Researcher: The target is a thiol-disulfide isomerase from Pseudomonadota: MPEVSATRLRRQALKRLAVWAGAASLLPAAQAASFDLTRWPPSLAVPPLQAMDLQGKVWKLADLRGRAVLLNFWASWCEPCRAEMPTLQQLAEIYGPEKLVVLAINFREGPRRINQYVQATGMNLPVLLDPSGDIAKQWGANVFPTTILIDAEGRPRQRVRGEVDWTGREAAALVEPLLRR

The starting binder is a nanobody, numbered sequentially along its chain: DVQLVESGGGLVQAGGSLRLSCAASGFTFSSYAMYWGRQAPGKGREWVSGITRRGRPIAYASSVKGRFTISRDNAKNTLYLQMNNLKPEDTALYYCVKPKFKATMIFPGDNGPFYWGQGTQVTVSS

The predicted pose of the binder on its target:
């Protein structure tokens, strides 16, 4: 029965190719059941990112080439944002700052309120200020939390909307393709 | 399965009041922020107001602020919209809206990540 074996191998090869394509861009919708996953539109221009953090450091997306970047849009009053924040911190620690930068972009809160939140929770991610909310609008973050997944070439690949366990298997499947080898 | 059943619409004269209700089932109501949206004749859908899972109003559209009050009763799985001082421009089909995932809407955008109910008609005569 060699023809049956050859047909099985072709189907396994097609399944592996579909799995590779799915892992890179076409993950099954069931793996995104707890959050919304959409591709960054290829025709949409990449907005610039330049924002000051709580310590006065200016961050520019253009300076982060060579590392994957997660832009996390949040506010201290956003319950699902607070729920996922520890998992984002753990994700950043797992991959390390040479491979992955996670920037927590705060929507229209002042440094005093943000510092109170940081002290109360032990949050240690860079917090970038968006006092006008214009950065959230430019990046299409109409729902919080929103996390924009950016590859090492600075190209946004996907938008993730909703609470995520960033230490889970689903998150690893989203993040690992972004990393530079 | 998610079901959102709106009621309480009707015909009312300008300056009048209505109270909309949304009976929710098929999910843990108290785990989600909830919203009211509306669609006026010949226009696109717009959001009206939102409320956190614990019952704190998030925001109101500028056109309704001060006139409409969103509230919820988690024990009854019910969302409410009290509408006072109604105007002809409030004439619309009003929808109960649930996000598909745990999230909070910040500003209007695409509507793909939301469940919308059937709607209840509100008609305000001049």

Where do they meet?

Modeller: The binder's CDR3 lies across target residues 34–36, W77, 142–144 and 159–163, while CDR2 reaches target E79. Every structure and binding effect here is computed, not measured. Each mutant is compared with the incumbent, the best design so far.

Researcher: In CDR3, F101 rests on target S34, F35, D36, R161 and G162, and G109 grazes N142. Might F101W with G109L be expected to bind more poorly?

Modeller: Yes, far poorer binding is expected, with no reliable pose. Both substitutions add bulk, so either could crowd the interface.

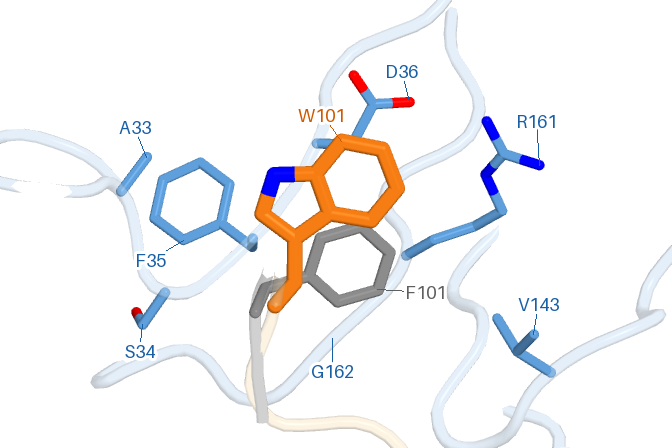
F101W near target F35 and R161; in close-ups, old side chains are gray, new ones orange and target residues blue. Here and below, any dashes link polar atoms that lie close in one sampled model; the text follows the consensus of the predictions, so the two can differ.

Researcher: R53 in CDR2 forms a salt bridge with target E79. I only have budget for predicted improvements. Does R53N with F101L qualify?

Modeller: It doesn't; predicted binding goes down. N53 only brushes E79, L101 misses G162, and other CDR3 contacts loosen. Either substitution could be responsible.

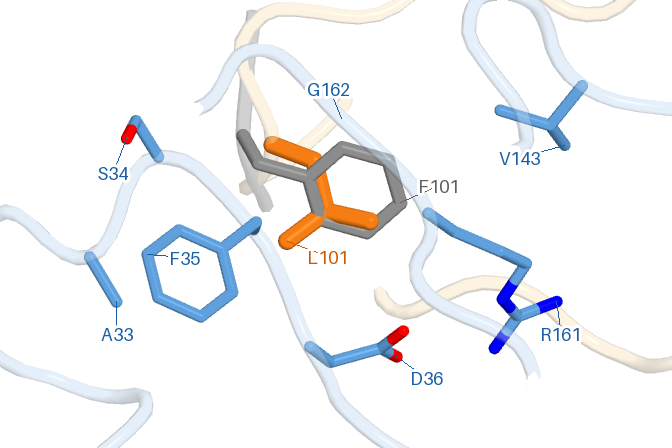
F101L near target F35, R161 and G162.

Researcher: What consequence does F101T alone have, replacing that ring beside target F35?

Modeller: Predicted binding becomes weaker, and the pose is uncertain. Threonine is probably too small to cover that surface.

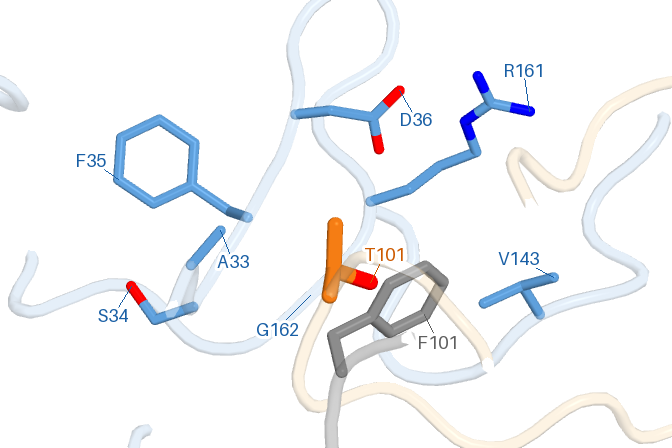
F101T near target S34, F35 and D36.

Researcher: In CDR3, K102 packs against target E163 and pairs with its backbone; T104 pairs with F144's backbone. Give a verdict on K102L with T104D: tighter, looser or the same?

Modeller: Looser, as modelled. Both backbone bonds survive, L102 adds one to S34, and D104 reaches W77 and P80. Placing a charge against those nonpolar rings may be costly, but the substitutions aren't separated.

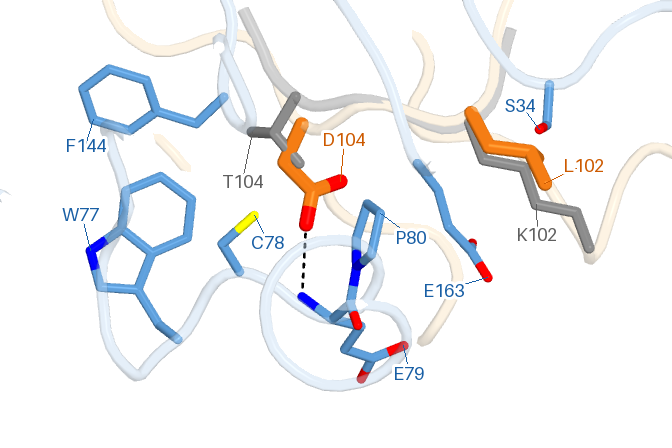
T104D and K102L near target W77, P80 and E163.

Researcher: Might K102R alone, beside target E163, be expected to bind more poorly?

Modeller: No; predicted binding is similar. Arginine adds a salt bridge to E163, perhaps too exposed to water to gain much.

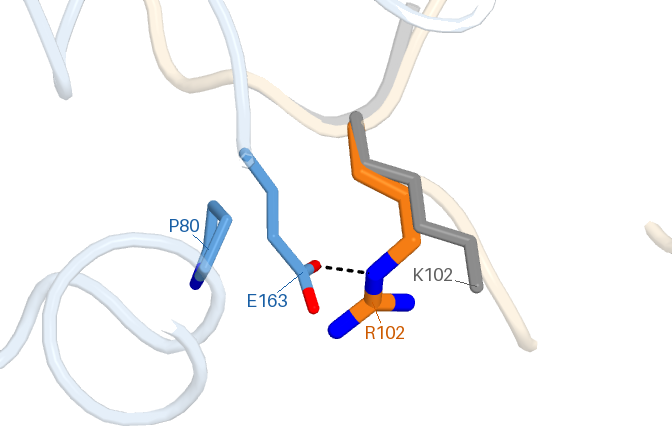
K102R with target P80 and E163.

Researcher: P113 in CDR3 leans on target R161. Does P113W qualify for my budget?

Modeller: It doesn't; predicted binding is flat. W113 keeps R161 and reaches V143, but binder F114 loses V143, so it may be an even trade.

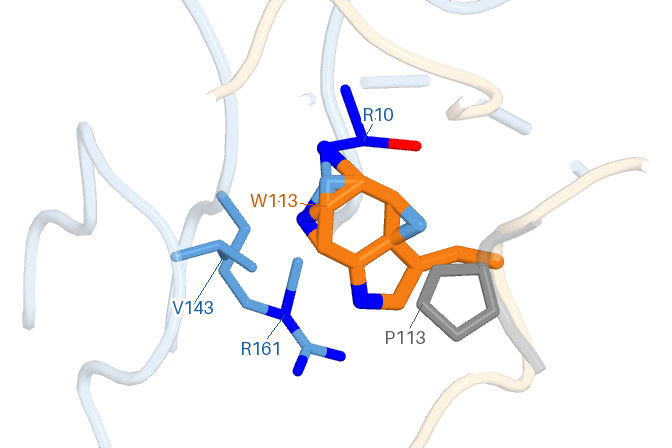
P113W near target V143 and R161, with the old binder laid onto the new pose.

Researcher: What consequence does F101N have for the contact with target residues 34–36?

Modeller: No dependable pose emerges, and predicted binding becomes much weaker. A small polar amide seems a poor replacement for a broad ring.

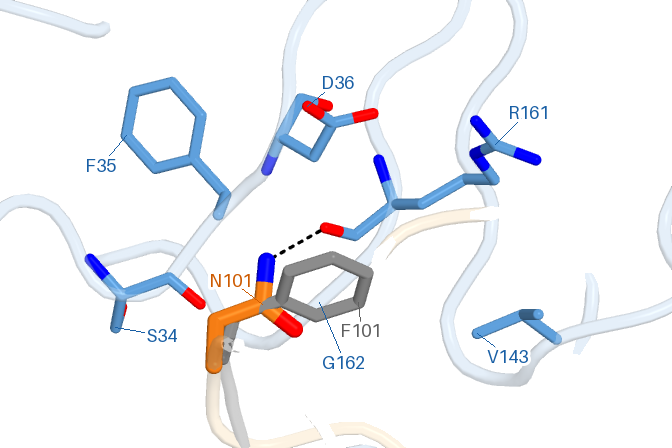
F101N near target F35, D36 and R161.

Researcher: And your verdict on F101D, at that same patch?

Modeller: Far looser in the prediction, with no settled placement. Aspartate removes the ring and may also repel target D36.

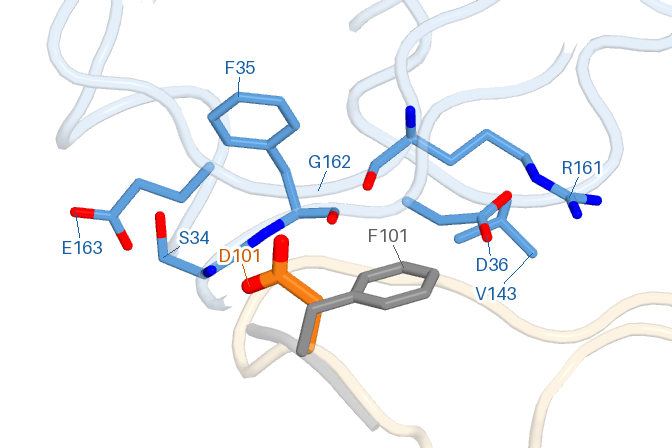
F101D near target D36 and R161, laid onto the earlier design's pose.

Researcher: Might R53T, replacing the arginine paired with target E79, be expected to bind more poorly?

Modeller: No; binding should be similar. T53 hydrogen-bonds to E79 and packs against it, so a positive charge seems dispensable at 53. Binder R56 also comes near the like-charged target R113.

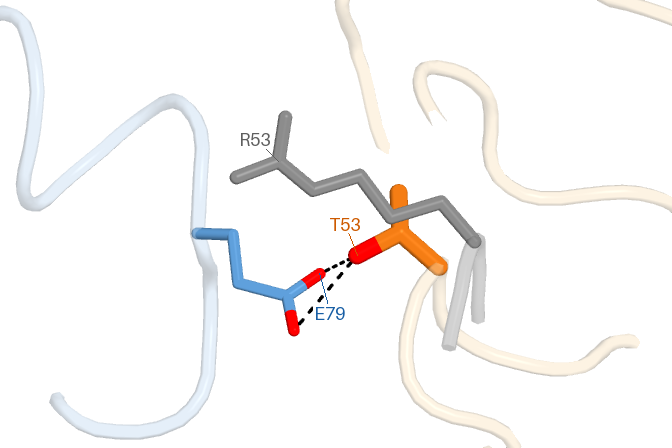
R53T with target E79.

Researcher: Binder F107, in CDR3, sits against target A136, K137, A141 and N142, pairing with N142's backbone. Does F107Q with K102R qualify?

Modeller: It doesn't; predicted binding goes down and the pose becomes doubtful. K102R alone is neutral, which points to glutamine failing to replace the ring's nonpolar packing.

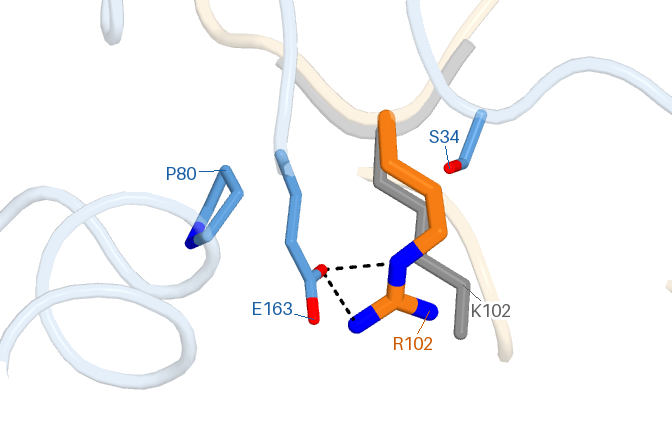
K102R near target S34, P80 and E163.

Researcher: F114 in CDR3 touches target V143. What consequence does F114W have?

Modeller: Predicted binding becomes weaker, without a trustworthy pose. The larger ring may not fit beside the rest of the loop.

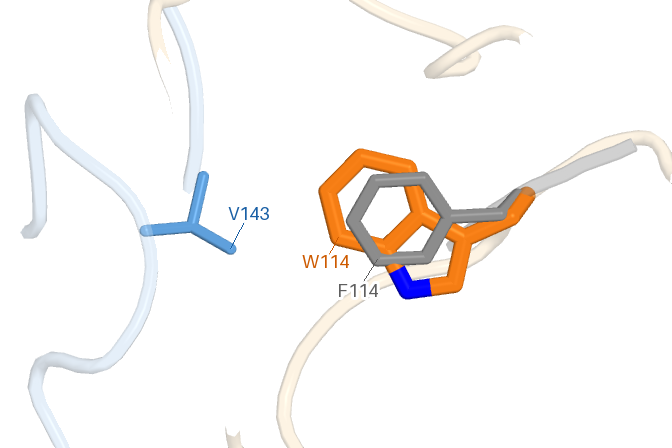
F114W near target V143, laid onto the earlier design's pose.

Researcher: Give a verdict on F101E, where the ring meets target D36 and R161.

Modeller: Predicted to be far looser, with no convincing placement. As with aspartate, any attraction to R161 apparently cannot replace the ring.

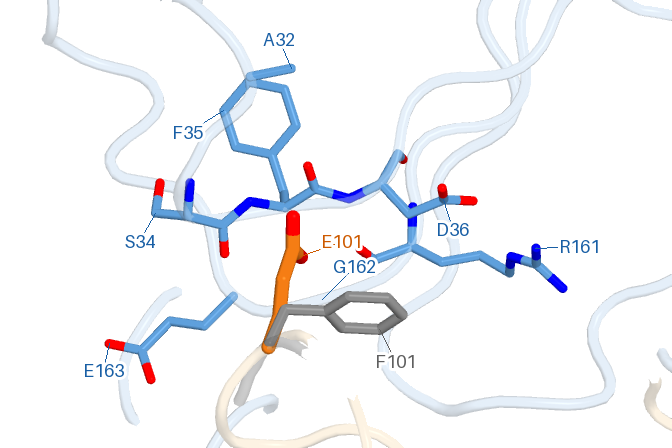
F101E near target D36 and R161, laid onto the earlier design's pose.

Researcher: Might K102R with T104I, at the backbone links to target E163 and F144, be expected to bind more poorly?

Modeller: No; it should bind better, and it becomes the incumbent. R102 forms its salt bridge, while I104 keeps the F144 bond and packs against W77, C78 and P80. Since K102R alone changes little, the gain probably comes from isoleucine covering that hydrophobic patch.

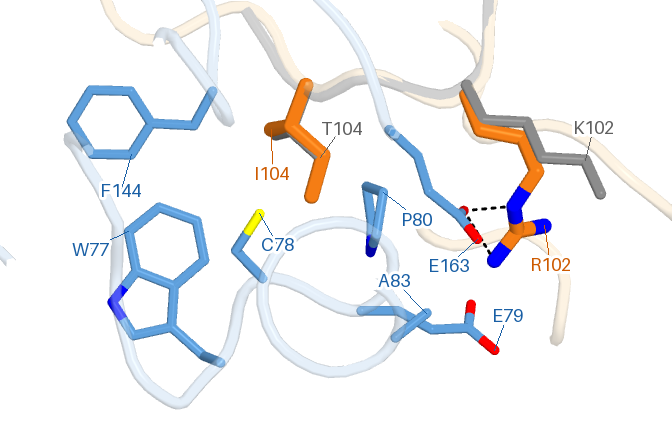
T104I and K102R near target W77, C78, P80 and E163.

Researcher: In this incumbent, F101 lies along target A33, S34, F35 and D36. Does F101Y qualify?

Modeller: It doesn't; predicted binding is flat, so phenylalanine stays. Tyrosine touches the same residues, suggesting that the ring matters and the hydroxyl adds little.

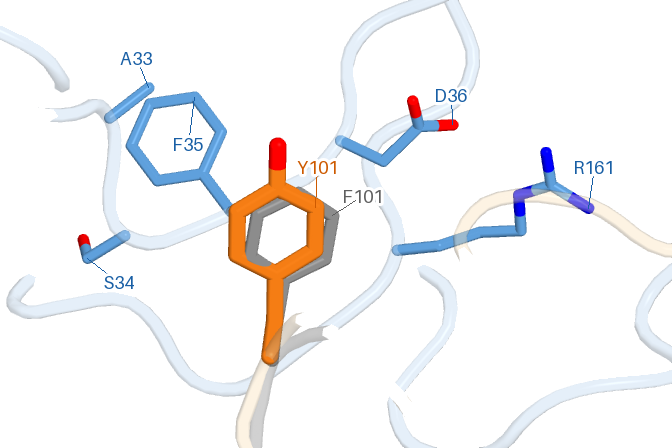
F101Y along target A33, S34, F35 and D36.

Researcher: What consequence does F114T have, replacing the ring on target V143?

Modeller: Predicted binding becomes stronger, making this the incumbent. T114 has no lasting target contact, but binder F107 now meets the target's own F107, and binder D110 gains hydrogen bonds involving backbone with N142 and R161. A smaller residue may let CDR3 settle, consistent with tryptophan faring worse.

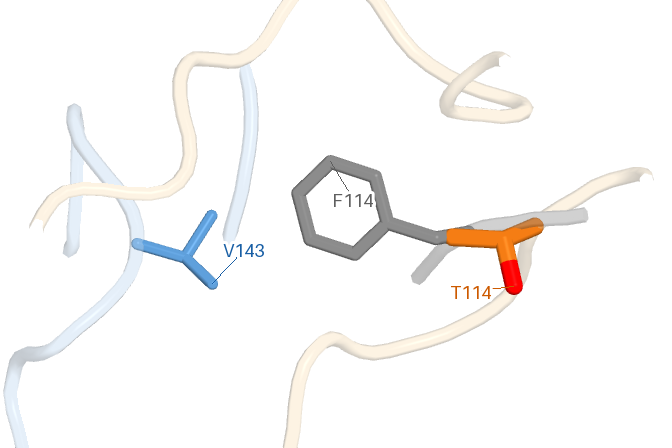
F114T near target V143.

Researcher: In CDR2, R54 now forms a salt bridge with target E79, and A59 makes no steady contact. Your verdict on R54H with A59W?

Modeller: Tighter, as modelled, and both are kept. Neither new residue holds a steady target contact, though R102 gains a salt bridge to E79. The contacts don't clearly explain the gain, and neither substitution can be credited alone.

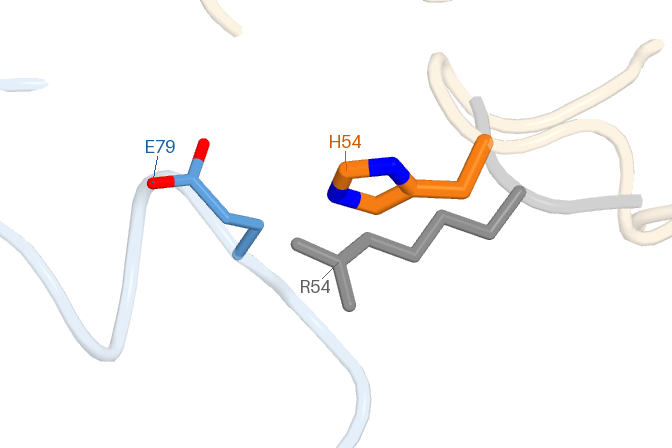
R54H near target E79.

Researcher: I58 in CDR2 has no persistent target contact. Might I58L be expected to bind more poorly?

Modeller: No; it should bind better, and it is kept. L58 packs against W77, perhaps because leucine branches farther from the backbone, and binder M105 reaches V143. These gains seem to outweigh R102's lost packing on E163 and binder F107's lost backbone pairing with N142.

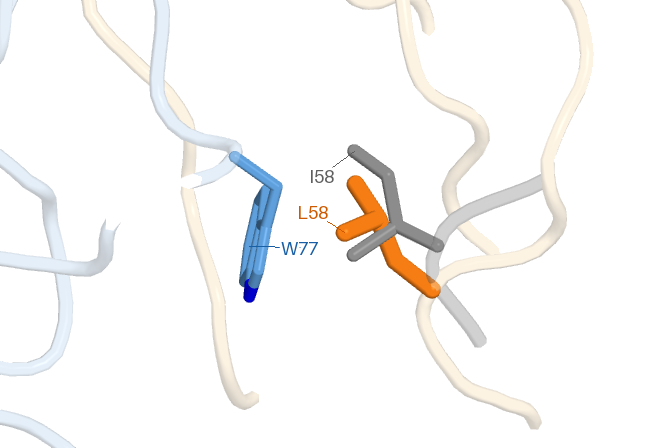
I58L beside target W77.

Researcher: Which design is best overall?

Modeller: The one carrying R54H, I58L, A59W, K102R, T104I and F114T, predicted to bind far better than the start, with a confidently modelled interface: DVQLVESGGGLVQAGGSLRLSCAASGFTFSSYAMYWGRQAPGKGREWVSGITRHGRPLWYASSVKGRFTISRDNAKNTLYLQMNNLKPEDTALYYCVKPKFRAIMIFPGDNGPTYWGQGTQVTVSS

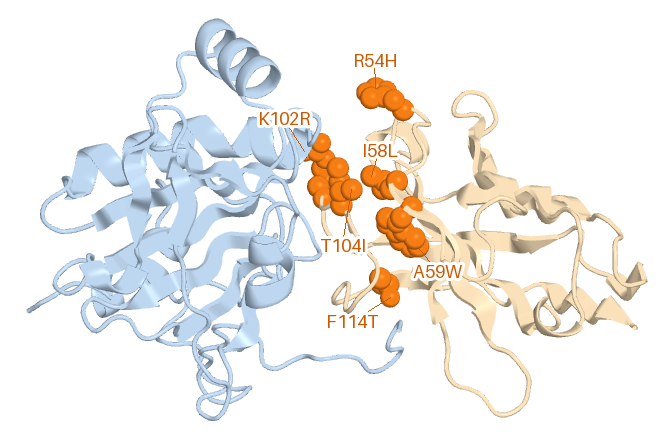
The final complex, with the target pale blue, the binder pale orange and side chains differing from the start as orange spheres.

Researcher: What does this target want from a binder?

Modeller: The predictions favor nonpolar coverage around target W77, from binder L58, I104 and I106, and backbone pairing from binder 102, 104 and 106 to target E163, F144 and N142. They favor phenylalanine or tyrosine at binder 101 against target residues 34–36, and keeping binder F107 against A136, K137 and A141.

Target E79 accepts either arginine or threonine at binder 53, and hydrogen-bonds to H54 in the final model. Lysine or arginine suits 102. Binder D110 forms salt bridges with target R159 and R161, though no mutant tests it.

Avoid small polar or acidic residues at 101 and tryptophan at 114, where threonine is favored. Glutamine at 107 and aspartate at 104 are suspect, though each appears only in a double mutant. Extra contacts alone need not improve predicted binding.